# Substitutions in an antibody Fv against a DUF2442 domain-containing protein

The target is a bacterial DUF2442 domain-containing protein.

Target sequence: MSTVVNSESRMMTVKVTEDLIVAELEDGRIISVPLAWSWRLSEATPQQRNNFELIGNGVGAHWPDVDEDISVHGMLHGMPAVPPKKQAS

Starting Fv, numbered sequentially along each chain: VH: QVQLVQSGAEVKKPGASVKVSCKASGYTFTKRNINWMRQAPGQGLEWMGWIFAGDADATYADKFQGRVTFTLDTSISTAYMELSRLRSDDTAVYYCARPDSEQGTGQGLGIWGQGTLVTVSS VL: DVVMTQSPLSLPVTLGQPASISCRSSQSLETLFGENYLHWYLQKPGQSPQLLIYEASNRASGVPDRFSGSGSGTDFTLKISRVEAEDVGVYYCMQTLYMRRTFGQGTKLEIK

In silico complex, binder last:
């Protein structure tokens, strides 16, 4: 009888670069997604991008200035945070 | 302005519990963490843990696991720290704090409550 | 948990003279991008702690430029170029890279 461990690793920290959102996880992985996945962070100033809070003991991060959430789950398995129609601009 | 205002001093007997409040103002309470620290007389700061006000998910320092509980009342923007089975060495000033994110200080704790003295004596 | 070790624990200083406080961590506090998640606080007598330096070397708003922080990885230093009477208190380092935040033991700065 095995027990399924039902948890994704938690991020210790997160960084928004010019091109990427990068998370350093407790299990030693470094994961990233394109910044373009978040139109809110794409349009944010460097100060706003650095202004984040870890949430849920590191299941994700929240950027109050632009009202954006990015989760470890979303980074590993998800789709871009923004609607597909942003391509019209 | 961002402020954290704590409840007043308490005197308790060993074996009791204490619940310290931390009322937040000047920001959206449910979008930020609240950290809890304590400081025994003449001693250093200890981090007790934090809670995310958006979903009440809490992290506790190992030393306090099983005796401390963090809770929230989001309707009044207030965080609580409850410490049970009090001992005389739980006598300390208890602080709530959060990062001063509006000033861009990262995870450095820039905004502190005024502290709450809890005295445990027989 | 990450252990933060401060040195010295007691620091008597003559007014106008420099002061230096060391903080060492049991694990590196440096991120992939070269940021160091180490912060310094001053707790003046009878007051709540106040943030002095965040991320190893950045002064918080309103902190005089006689305070400076340096270091990386596991070794960090807080310096005061000329100690003033208002600098009396206990100085703490704190790490925030690891989920369970930890403080150093504190360094009590006194005027001798």
């Amino acid at each position: 009888m095995s027990t399924v461990v039902n948890s994704e690793s938690r991020m210790m920290t997160v960084k928004v670069t010019e091109d990427l959102i990068v998370a350093e996880l407790e299990d030693g992985r470094i994961i990233s997604v394109p910044l373009a996945w978040s139109w809110r962070l794409s349009e944010a100033t460097p100060q706003q991008r650095n202004n984040f809070e870890l949430i849920g003991n590191g299941v994700g991060a929240h950027w109050p200035d632009v009202d954006e959430d990015i989760s470890v789950h979303g980074m590993l398995h998800g789709m871009p945070a923004v609607p597909p129609k942003k391509q019209a601009s | 302005q961002v402020q954290l205002v704590q409840s007043g001093a308490e005197v308790k007997k060993p074996g009791a519990s204490v619940k310290v409040s931390c009322k937040a103002s000047g920001y959206t309470f449910t979008k930020r963490n609240i950290n809890w620290m304590r400081q025994a007389p003449g001693q250093g700061l200890e981090w007790m843990g934090w809670i995310f006000a958006g979903d009440a998910d809490a992290t506790y320092a190992d030393k306090f696991q099983g005796r401390v509980t963090f809770t929230l009342d989001t309707s009044i923007s207030t965080a609580y720290m409850e410490l049970s089975r009090l001992r005389s060495d739980d006598t300390a000033v208890y602080y709530c704090a959060r990062p001063d994110s509006e000033q861009g200080t990262g995870q450095g704790l820039g905004i502190w409550g005024q502290g709450t003295l809890v005295t445990v004596s027989s | 948990d990450v252990v933060m070790t401060q040195s010295p624990l007691s620091l008597p200083v003559t007014l106008g003279q420099p002061a230096s406080i060391s903080c060492r961590s049991s694990q590196s506090l440096e991120t992939l991008f070269g940021e160091n998640y180490l912060h310094w606080y001053l707790q003046k007598p009878g007051q709540s702690p106040q943030l002095l330096i965040y991320e190893a070397s950045n002064r918080a708003s309103g902190v005089p430029d006689r305070f400076s922080g340096s270091g990386s990885g596991t070794d960090f230093t807080l310096k005061i170029s000329r100690v003033e009477a208002e600098d009396v208190g206990v100085y703490y380092c704190m790490q925030t890279l690891y989920m369970r935040r930890t403080f150093g033991q504190g360094t009590k700065l006194e005027i001798k």

All the structures and binding outcomes we discuss are computed predictions, and none is an experimental measurement.

## Glutamine in place of VH Arg32

We begin in CDR-H1 with glutamine in place of VH Arg32, and predicted binding is greatly reduced. The arginine forms a salt bridge with target Glu53 and lies against target Pro64. With glutamine, the Fv cannot be placed reliably on the target. Glutamine is shorter and uncharged, so losing the ion pair is a likely cause. The starting design remains the parent, our best so far.

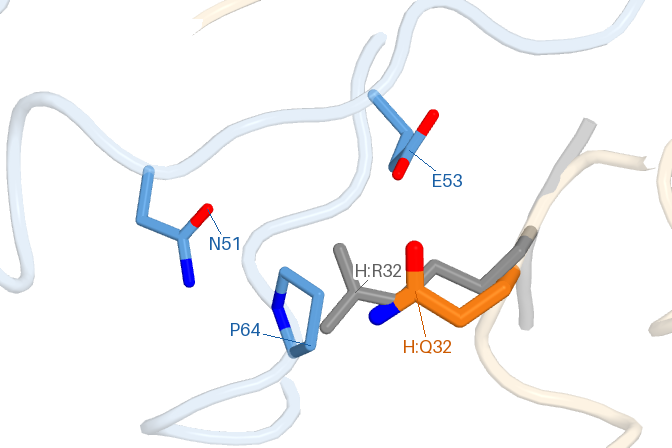
Glutamine (orange) in place of VH Arg32 (gray), with target Asn51, Glu53 and Pro64 in blue. Throughout, dashed lines are the polar contacts of just the one model drawn; the text goes by what most predictions agree on, which may be fewer bonds.

## Aspartate in place of VH Ser101

Aspartate in place of VH Ser101, in CDR-H3, is predicted to be deleterious. The serine hydrogen bonds to that same target Glu53. The variant's pose is uncertain, but we can infer that one carboxylate makes a poor neighbour for another. Serine stays.

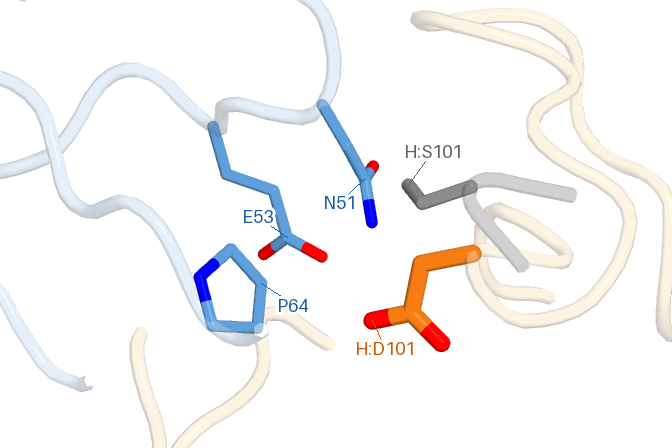
Aspartate in place of VH Ser101, near target Asn51, Glu53 and Pro64.

## Serine in place of VH Trp50

With serine in place of VH Trp50, in CDR-H2, predicted binding is essentially unchanged. The tryptophan rests on target Leu54 and hydrogen bonds to target Asn57. Serine only grazes Asn57, and VL Leu97 also loses touch with target Thr13. The large ring therefore seems dispensable here, but with nothing gained we keep the parent.

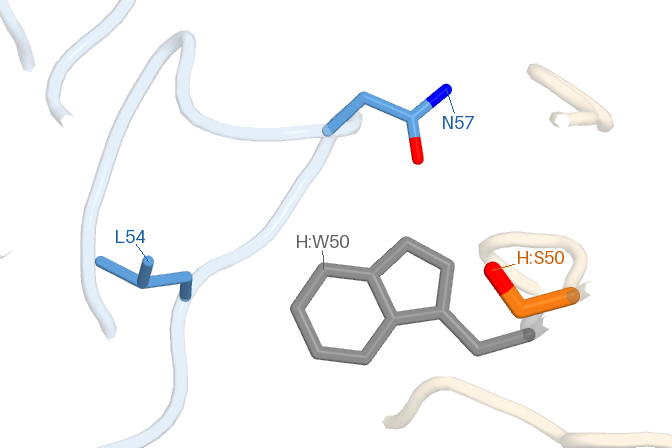
Serine in place of VH Trp50, with target Leu54 and Asn57.

## Tyrosine in place of VH Ser101

Back in CDR-H3, the Fv with tyrosine in place of VH Ser101 is predicted to bind worse. Tyrosine also has a hydroxyl to offer target Glu53, but carries it at the far end of a bulky ring, and no dependable pose emerges. Together with the aspartate result, this suggests a preference for something small and neutral. The parent stands.

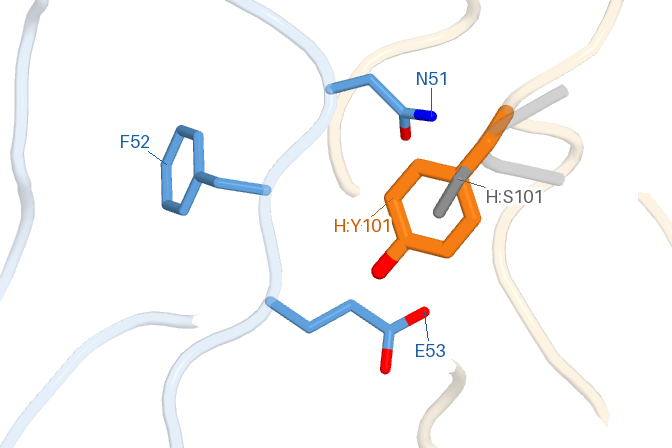
Tyrosine in place of VH Ser101, beside target Asn51, Phe52 and Glu53.

## Threonine in place of VL Tyr37

This round puts threonine in place of VL Tyr37, in CDR-L1, and the substitution is predicted to be neutral. Tyrosine leans on target Thr13 and hydrogen bonds to it, whereas threonine makes no lasting contact. Other contacts with target Thr13, Thr17 and Asn57 disappear too, so the contacts do not explain the tolerance. We keep tyrosine.

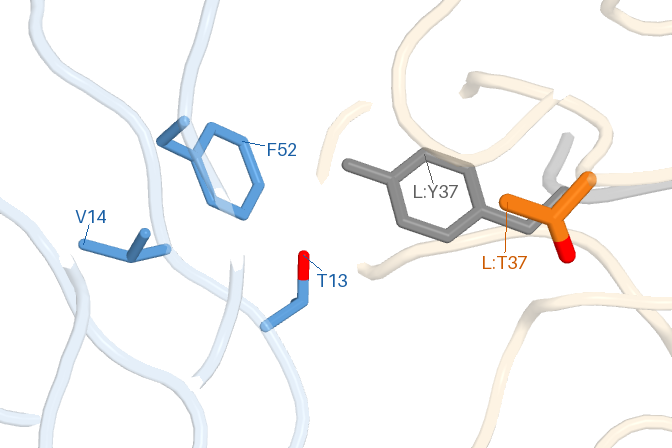
Threonine in place of VL Tyr37, with target Thr13, Val14 and Phe52.

## Histidine in place of VL Tyr98

Histidine in place of VL Tyr98, in CDR-L3, is predicted to be beneficial. Tyrosine sits against target Met12, which the smaller histidine only brushes. Elsewhere VH Trp50 gains contact with target Gly56, while VL Phe33 parts from target Thr17 and VL Leu97 from target Thr13. These changes offer no clear reason for the gain. The His98 variant becomes the parent.

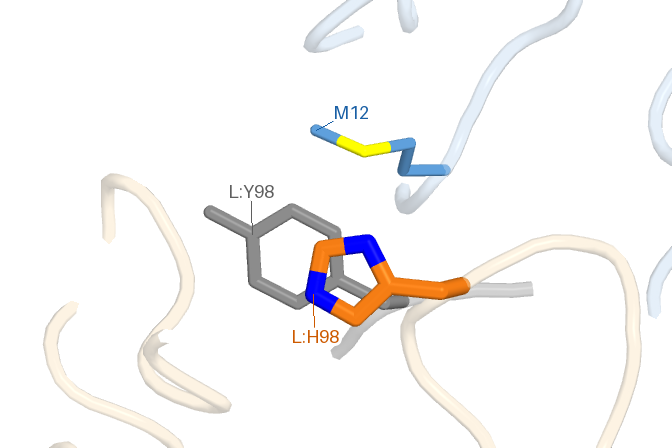
Histidine in place of VL Tyr98, next to target Met12.

## Leucine in place of VH Asn33

Now take leucine in place of VH Asn33, in CDR-H1: predicted binding is sharply reduced. In the parent, this residue hydrogen bonds to the target backbone at Leu54 and Gly56, and through its own backbone to target Glu53. Leucine is similar in size, but its side chain cannot hydrogen bond, which may be why the variant finds no convincing pose. Asparagine stays.

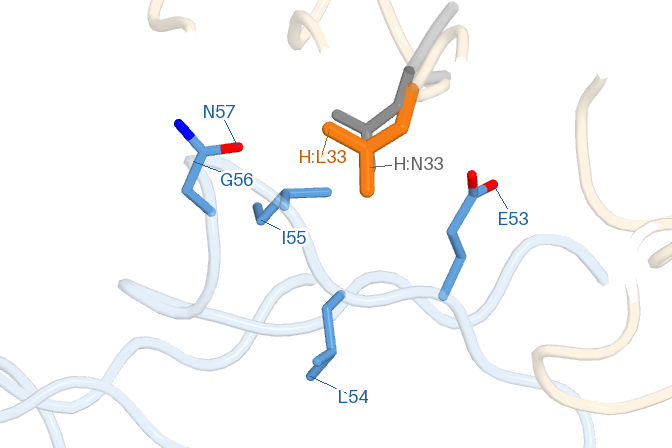
Leucine in place of VH Asn33, along the target stretch from Glu53 to Asn57.

## Aspartate in place of VH Lys31

With aspartate in place of VH Lys31, also in CDR-H1, the Fv is predicted to bind better. Lysine touches target His62 and forms salt bridges with target Asp67 and Asp69. Aspartate gives up those bridges, hydrogen bonds to His62, and nestles against it and target Pro64.

The pose shifts as well. VH Arg32 gains a hydrogen bond to target Asn51, VH Asn33 gains one to target Glu53, and VH Phe52 reaches target His62, although VH Arg32 and Trp50 lose some packing. Exposed salt bridges are often worth little because water competes for the charges, and the new arrangement plausibly outweighs them. We carry Asp31 forward.

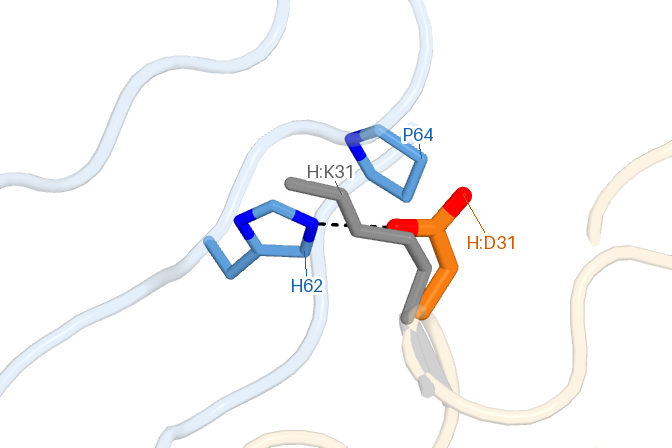
Aspartate in place of VH Lys31, near target His62 and Pro64, with the earlier binder laid onto the new pose.

## Leucine in place of VL Met99

Next comes leucine in place of VL Met99, in CDR-L3, and predicted binding is improved. Methionine contacts target Asn57; leucine keeps that contact and adds target Arg10 and Glu26. The hydrogen bond to Asn57 now comes from VH Trp50 instead of VH Thr59. A branched, less flexible side chain may fit better where these target loops meet. Leu99 joins the parent.

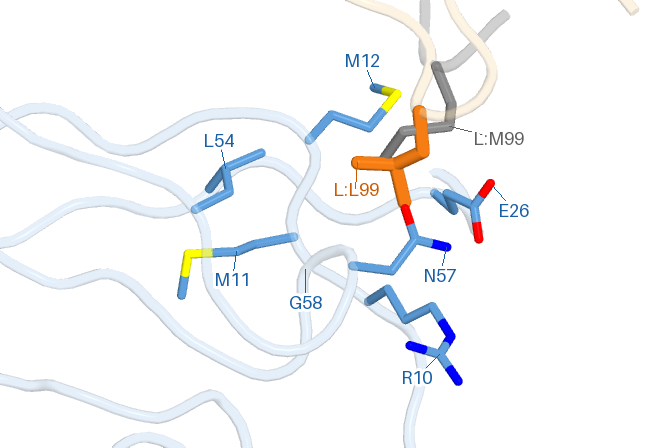
Leucine in place of VL Met99, among target residues including Arg10, Glu26 and Asn57.

## Histidine in place of VH Pro99

Histidine in place of VH Pro99, in CDR-H3, leaves predicted binding about the same. Proline scarcely reaches target Glu53, while histidine presses against it and adds a hydrogen bond. That glutamate already has partners in VH Arg32 and Asn33, so another may add little. We retain proline.

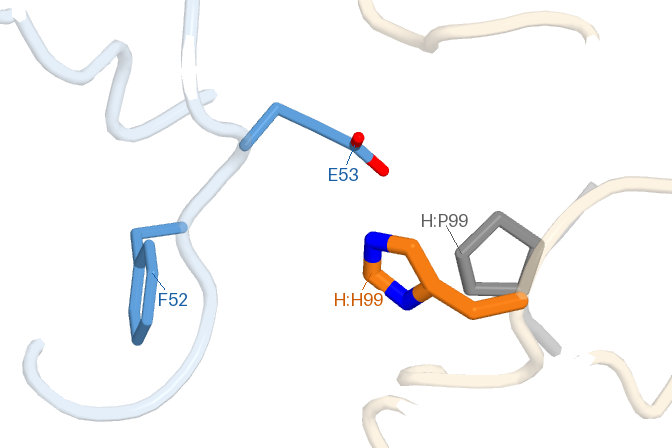
Histidine in place of VH Pro99, with target Phe52 and Glu53.

## Tyrosine in place of VH Arg32

In CDR-H1 again, tyrosine in place of VH Arg32 is predicted to be strongly deleterious. By now the arginine provides both the salt bridge to target Glu53 and a hydrogen bond to target Asn51. Tyrosine holds no consistent contact, and the pose moves. As with glutamine, the likely problem is the loss of a long, positively charged side chain. Arginine stays.

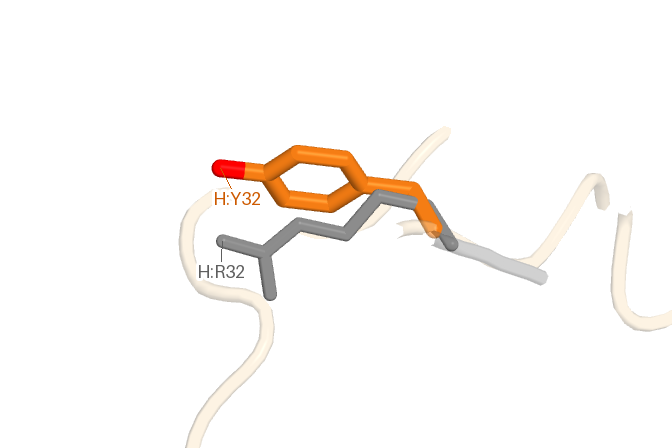
Tyrosine in place of VH Arg32, with the earlier binder laid onto the new pose.

## Methionine in place of VL Phe33

The variant with methionine in place of VL Phe33, in CDR-L1, is predicted to bind far worse. The phenyl ring covers target Lys15, Thr17 and Val22, and without it the placement of the Fv becomes uncertain. Methionine is hydrophobic too, so this patch may call for a flat, rigid shape. We keep phenylalanine.

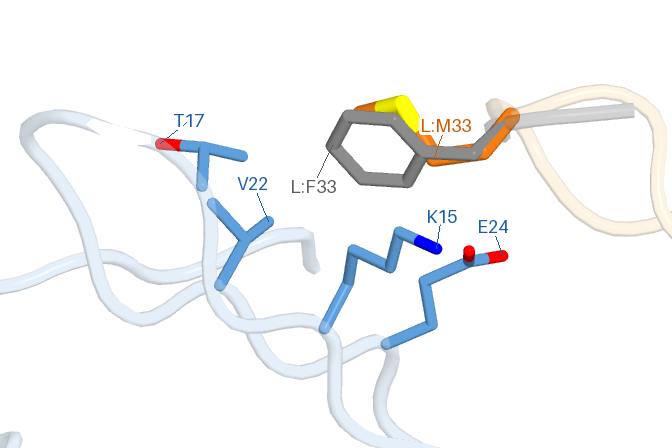
Methionine in place of VL Phe33, laid onto the parent's pose beside target Lys15, Thr17, Val22 and Glu24.

## Leucine in place of VL Tyr37

With leucine in place of VL Tyr37, in the same loop, predicted binding is reduced. Leucine loses the hydrogen bond to target Thr13 and hardly meets that residue. Some packing is gained elsewhere, but VH Asn33 drops its backbone hydrogen bond to target Glu53. Threonine lost the Thr13 bond without penalty in an earlier parent, so leucine's shape or the changed background may matter. Tyrosine remains.

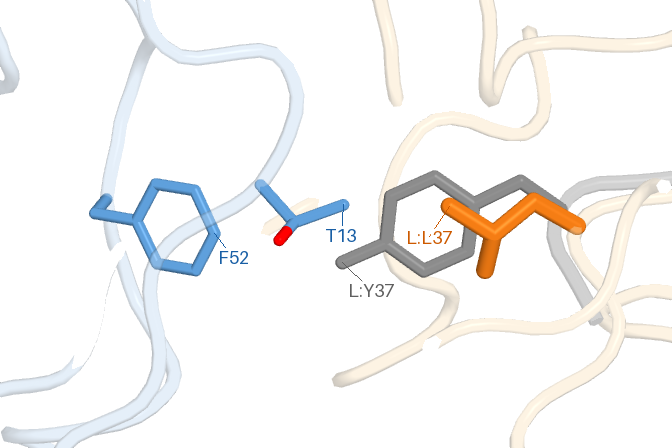
Leucine in place of VL Tyr37, near target Thr13 and Phe52.

## Valine in place of VH Gln107

This round's substitution, valine in place of VH Gln107 in CDR-H3, is predicted to be deleterious. Glutamine lies along target Phe52 and hydrogen bonds to its backbone. Valine makes no persistent contact, and the bond from VH Trp50 to target Asn57 also goes. Valine presumably lacks both the reach and the polar tip, and the parent stands.

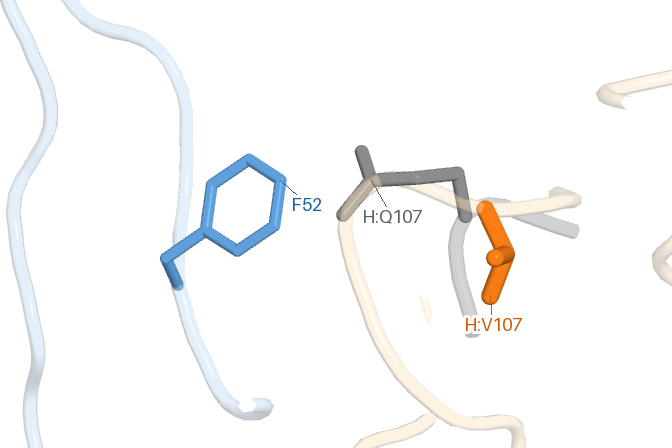
Valine in place of VH Gln107, with target Phe52.

## Glutamine in place of VL Arg101

Put glutamine in place of VL Arg101, in CDR-L3, and predicted binding is greatly reduced. The arginine has no stable contact with the target, yet the variant yields no trustworthy pose. Direct contacts cannot explain this; perhaps the arginine supports the loop or the pairing of VH with VL. We leave it in.

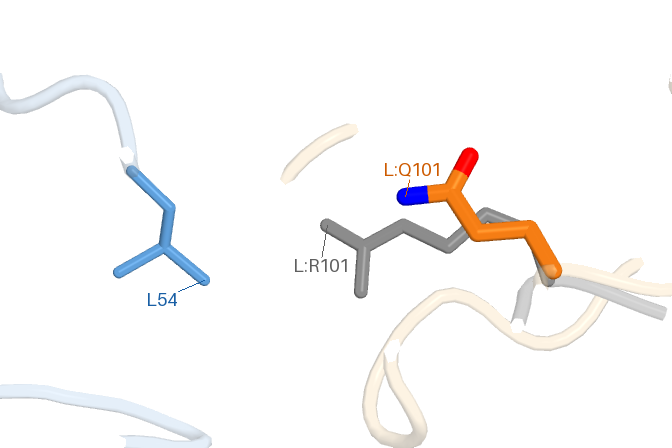
Glutamine in place of VL Arg101, with target Leu54.

## Tryptophan in place of VL Leu97

With tryptophan in place of VL Leu97, also in CDR-L3, the Fv is predicted to bind worse. Leucine rests on target Thr13, and tryptophan extends that footprint to target Met12 and Glu24. However, VL Thr31 loses target Thr13, VL Leu99 loses target Glu26, and VH Asn33 loses its backbone bond to target Glu53. The ring seems to gain its contacts at other residues' expense, and we keep leucine.

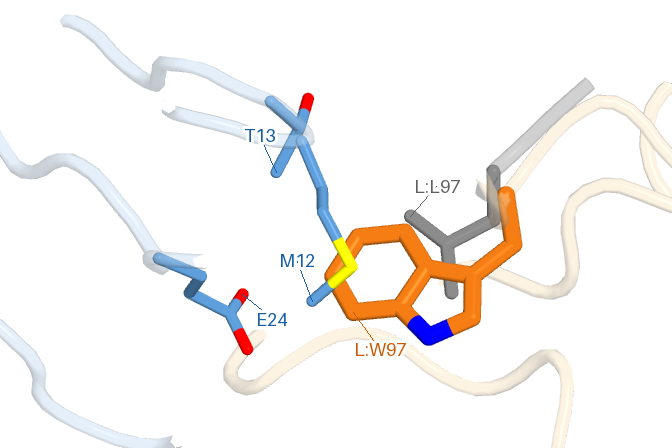
Tryptophan in place of VL Leu97, beside target Met12, Thr13 and Glu24.

## Isoleucine in place of VL Leu97

Isoleucine in place of VL Leu97 is predicted to be strongly deleterious. Where leucine sits against target Thr13, its isomer only skims that residue and target Met12. VL Tyr37 loses its hydrogen bond to Thr13, and VH Thr59 takes over from VH Trp50 in bonding to target Asn57. Branching next to the backbone may spoil the fit, though the contacts hardly account for so large an effect. Leucine stays.

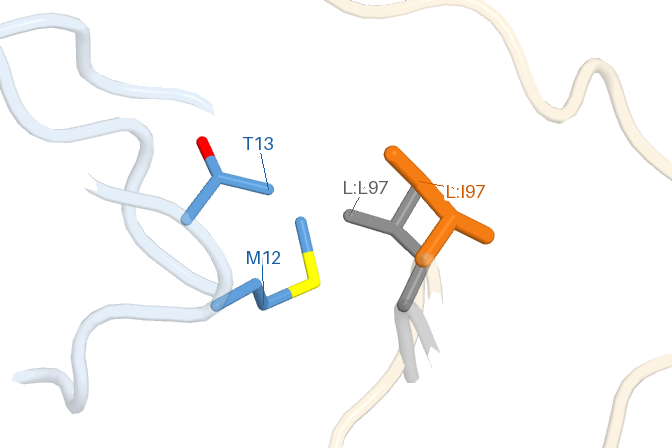
Isoleucine in place of VL Leu97, with target Met12 and Thr13.

## What this target wants from a binder

The best design in the series carries aspartate in place of VH Lys31, histidine in place of VL Tyr98 and leucine in place of VL Met99. It is predicted to bind far better than the start, with a confidently modelled interface.

Its sequence: VH: QVQLVQSGAEVKKPGASVKVSCKASGYTFTDRNINWMRQAPGQGLEWMGWIFAGDADATYADKFQGRVTFTLDTSISTAYMELSRLRSDDTAVYYCARPDSEQGTGQGLGIWGQGTLVTVSS VL: DVVMTQSPLSLPVTLGQPASISCRSSQSLETLFGENYLHWYLQKPGQSPQLLIYEASNRASGVPDRFSGSGSGTDFTLKISRVEAEDVGVYYCMQTLHLRRTFGQGTKLEIK

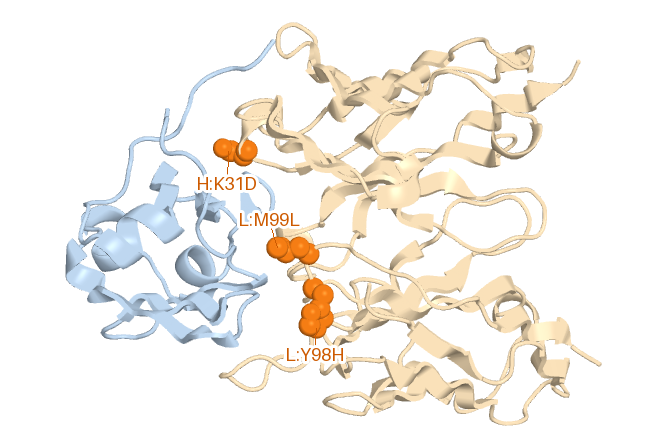
The whole final complex, with the target pale blue, the binder pale orange and the side chains that differ from the start as orange spheres.

Around the target strand bearing Glu53, the predictions favor precise polar chemistry: arginine at VH 32 to pair with the glutamate, and the amides of VH Asn33 and Gln107 to engage the target backbone. They prefer aspartate to lysine at VH 31, beside target His62, and, as tested in the starting design, a small neutral serine at VH 101.

On the VL side, shape appears to matter most. The predictions favor an aromatic ring at VL 33 over target Lys15, Thr17 and Val22, leucine at VL 97 and tyrosine at VL 37 against target Thr13, and leucine at VL 99 among target Arg10, Glu26 and Asn57. They also favor VL His98 and Arg101, despite little direct contact.

They argue against removing the charge at VH 32, replacing those amides with hydrophobic side chains, or putting acid or bulk at VH 101. Even conservative-looking swaps at VL 33 and VL 97 carry large predicted costs, and extra contacts alone, as with VH His99 or VL Trp97, do not promise better predicted binding.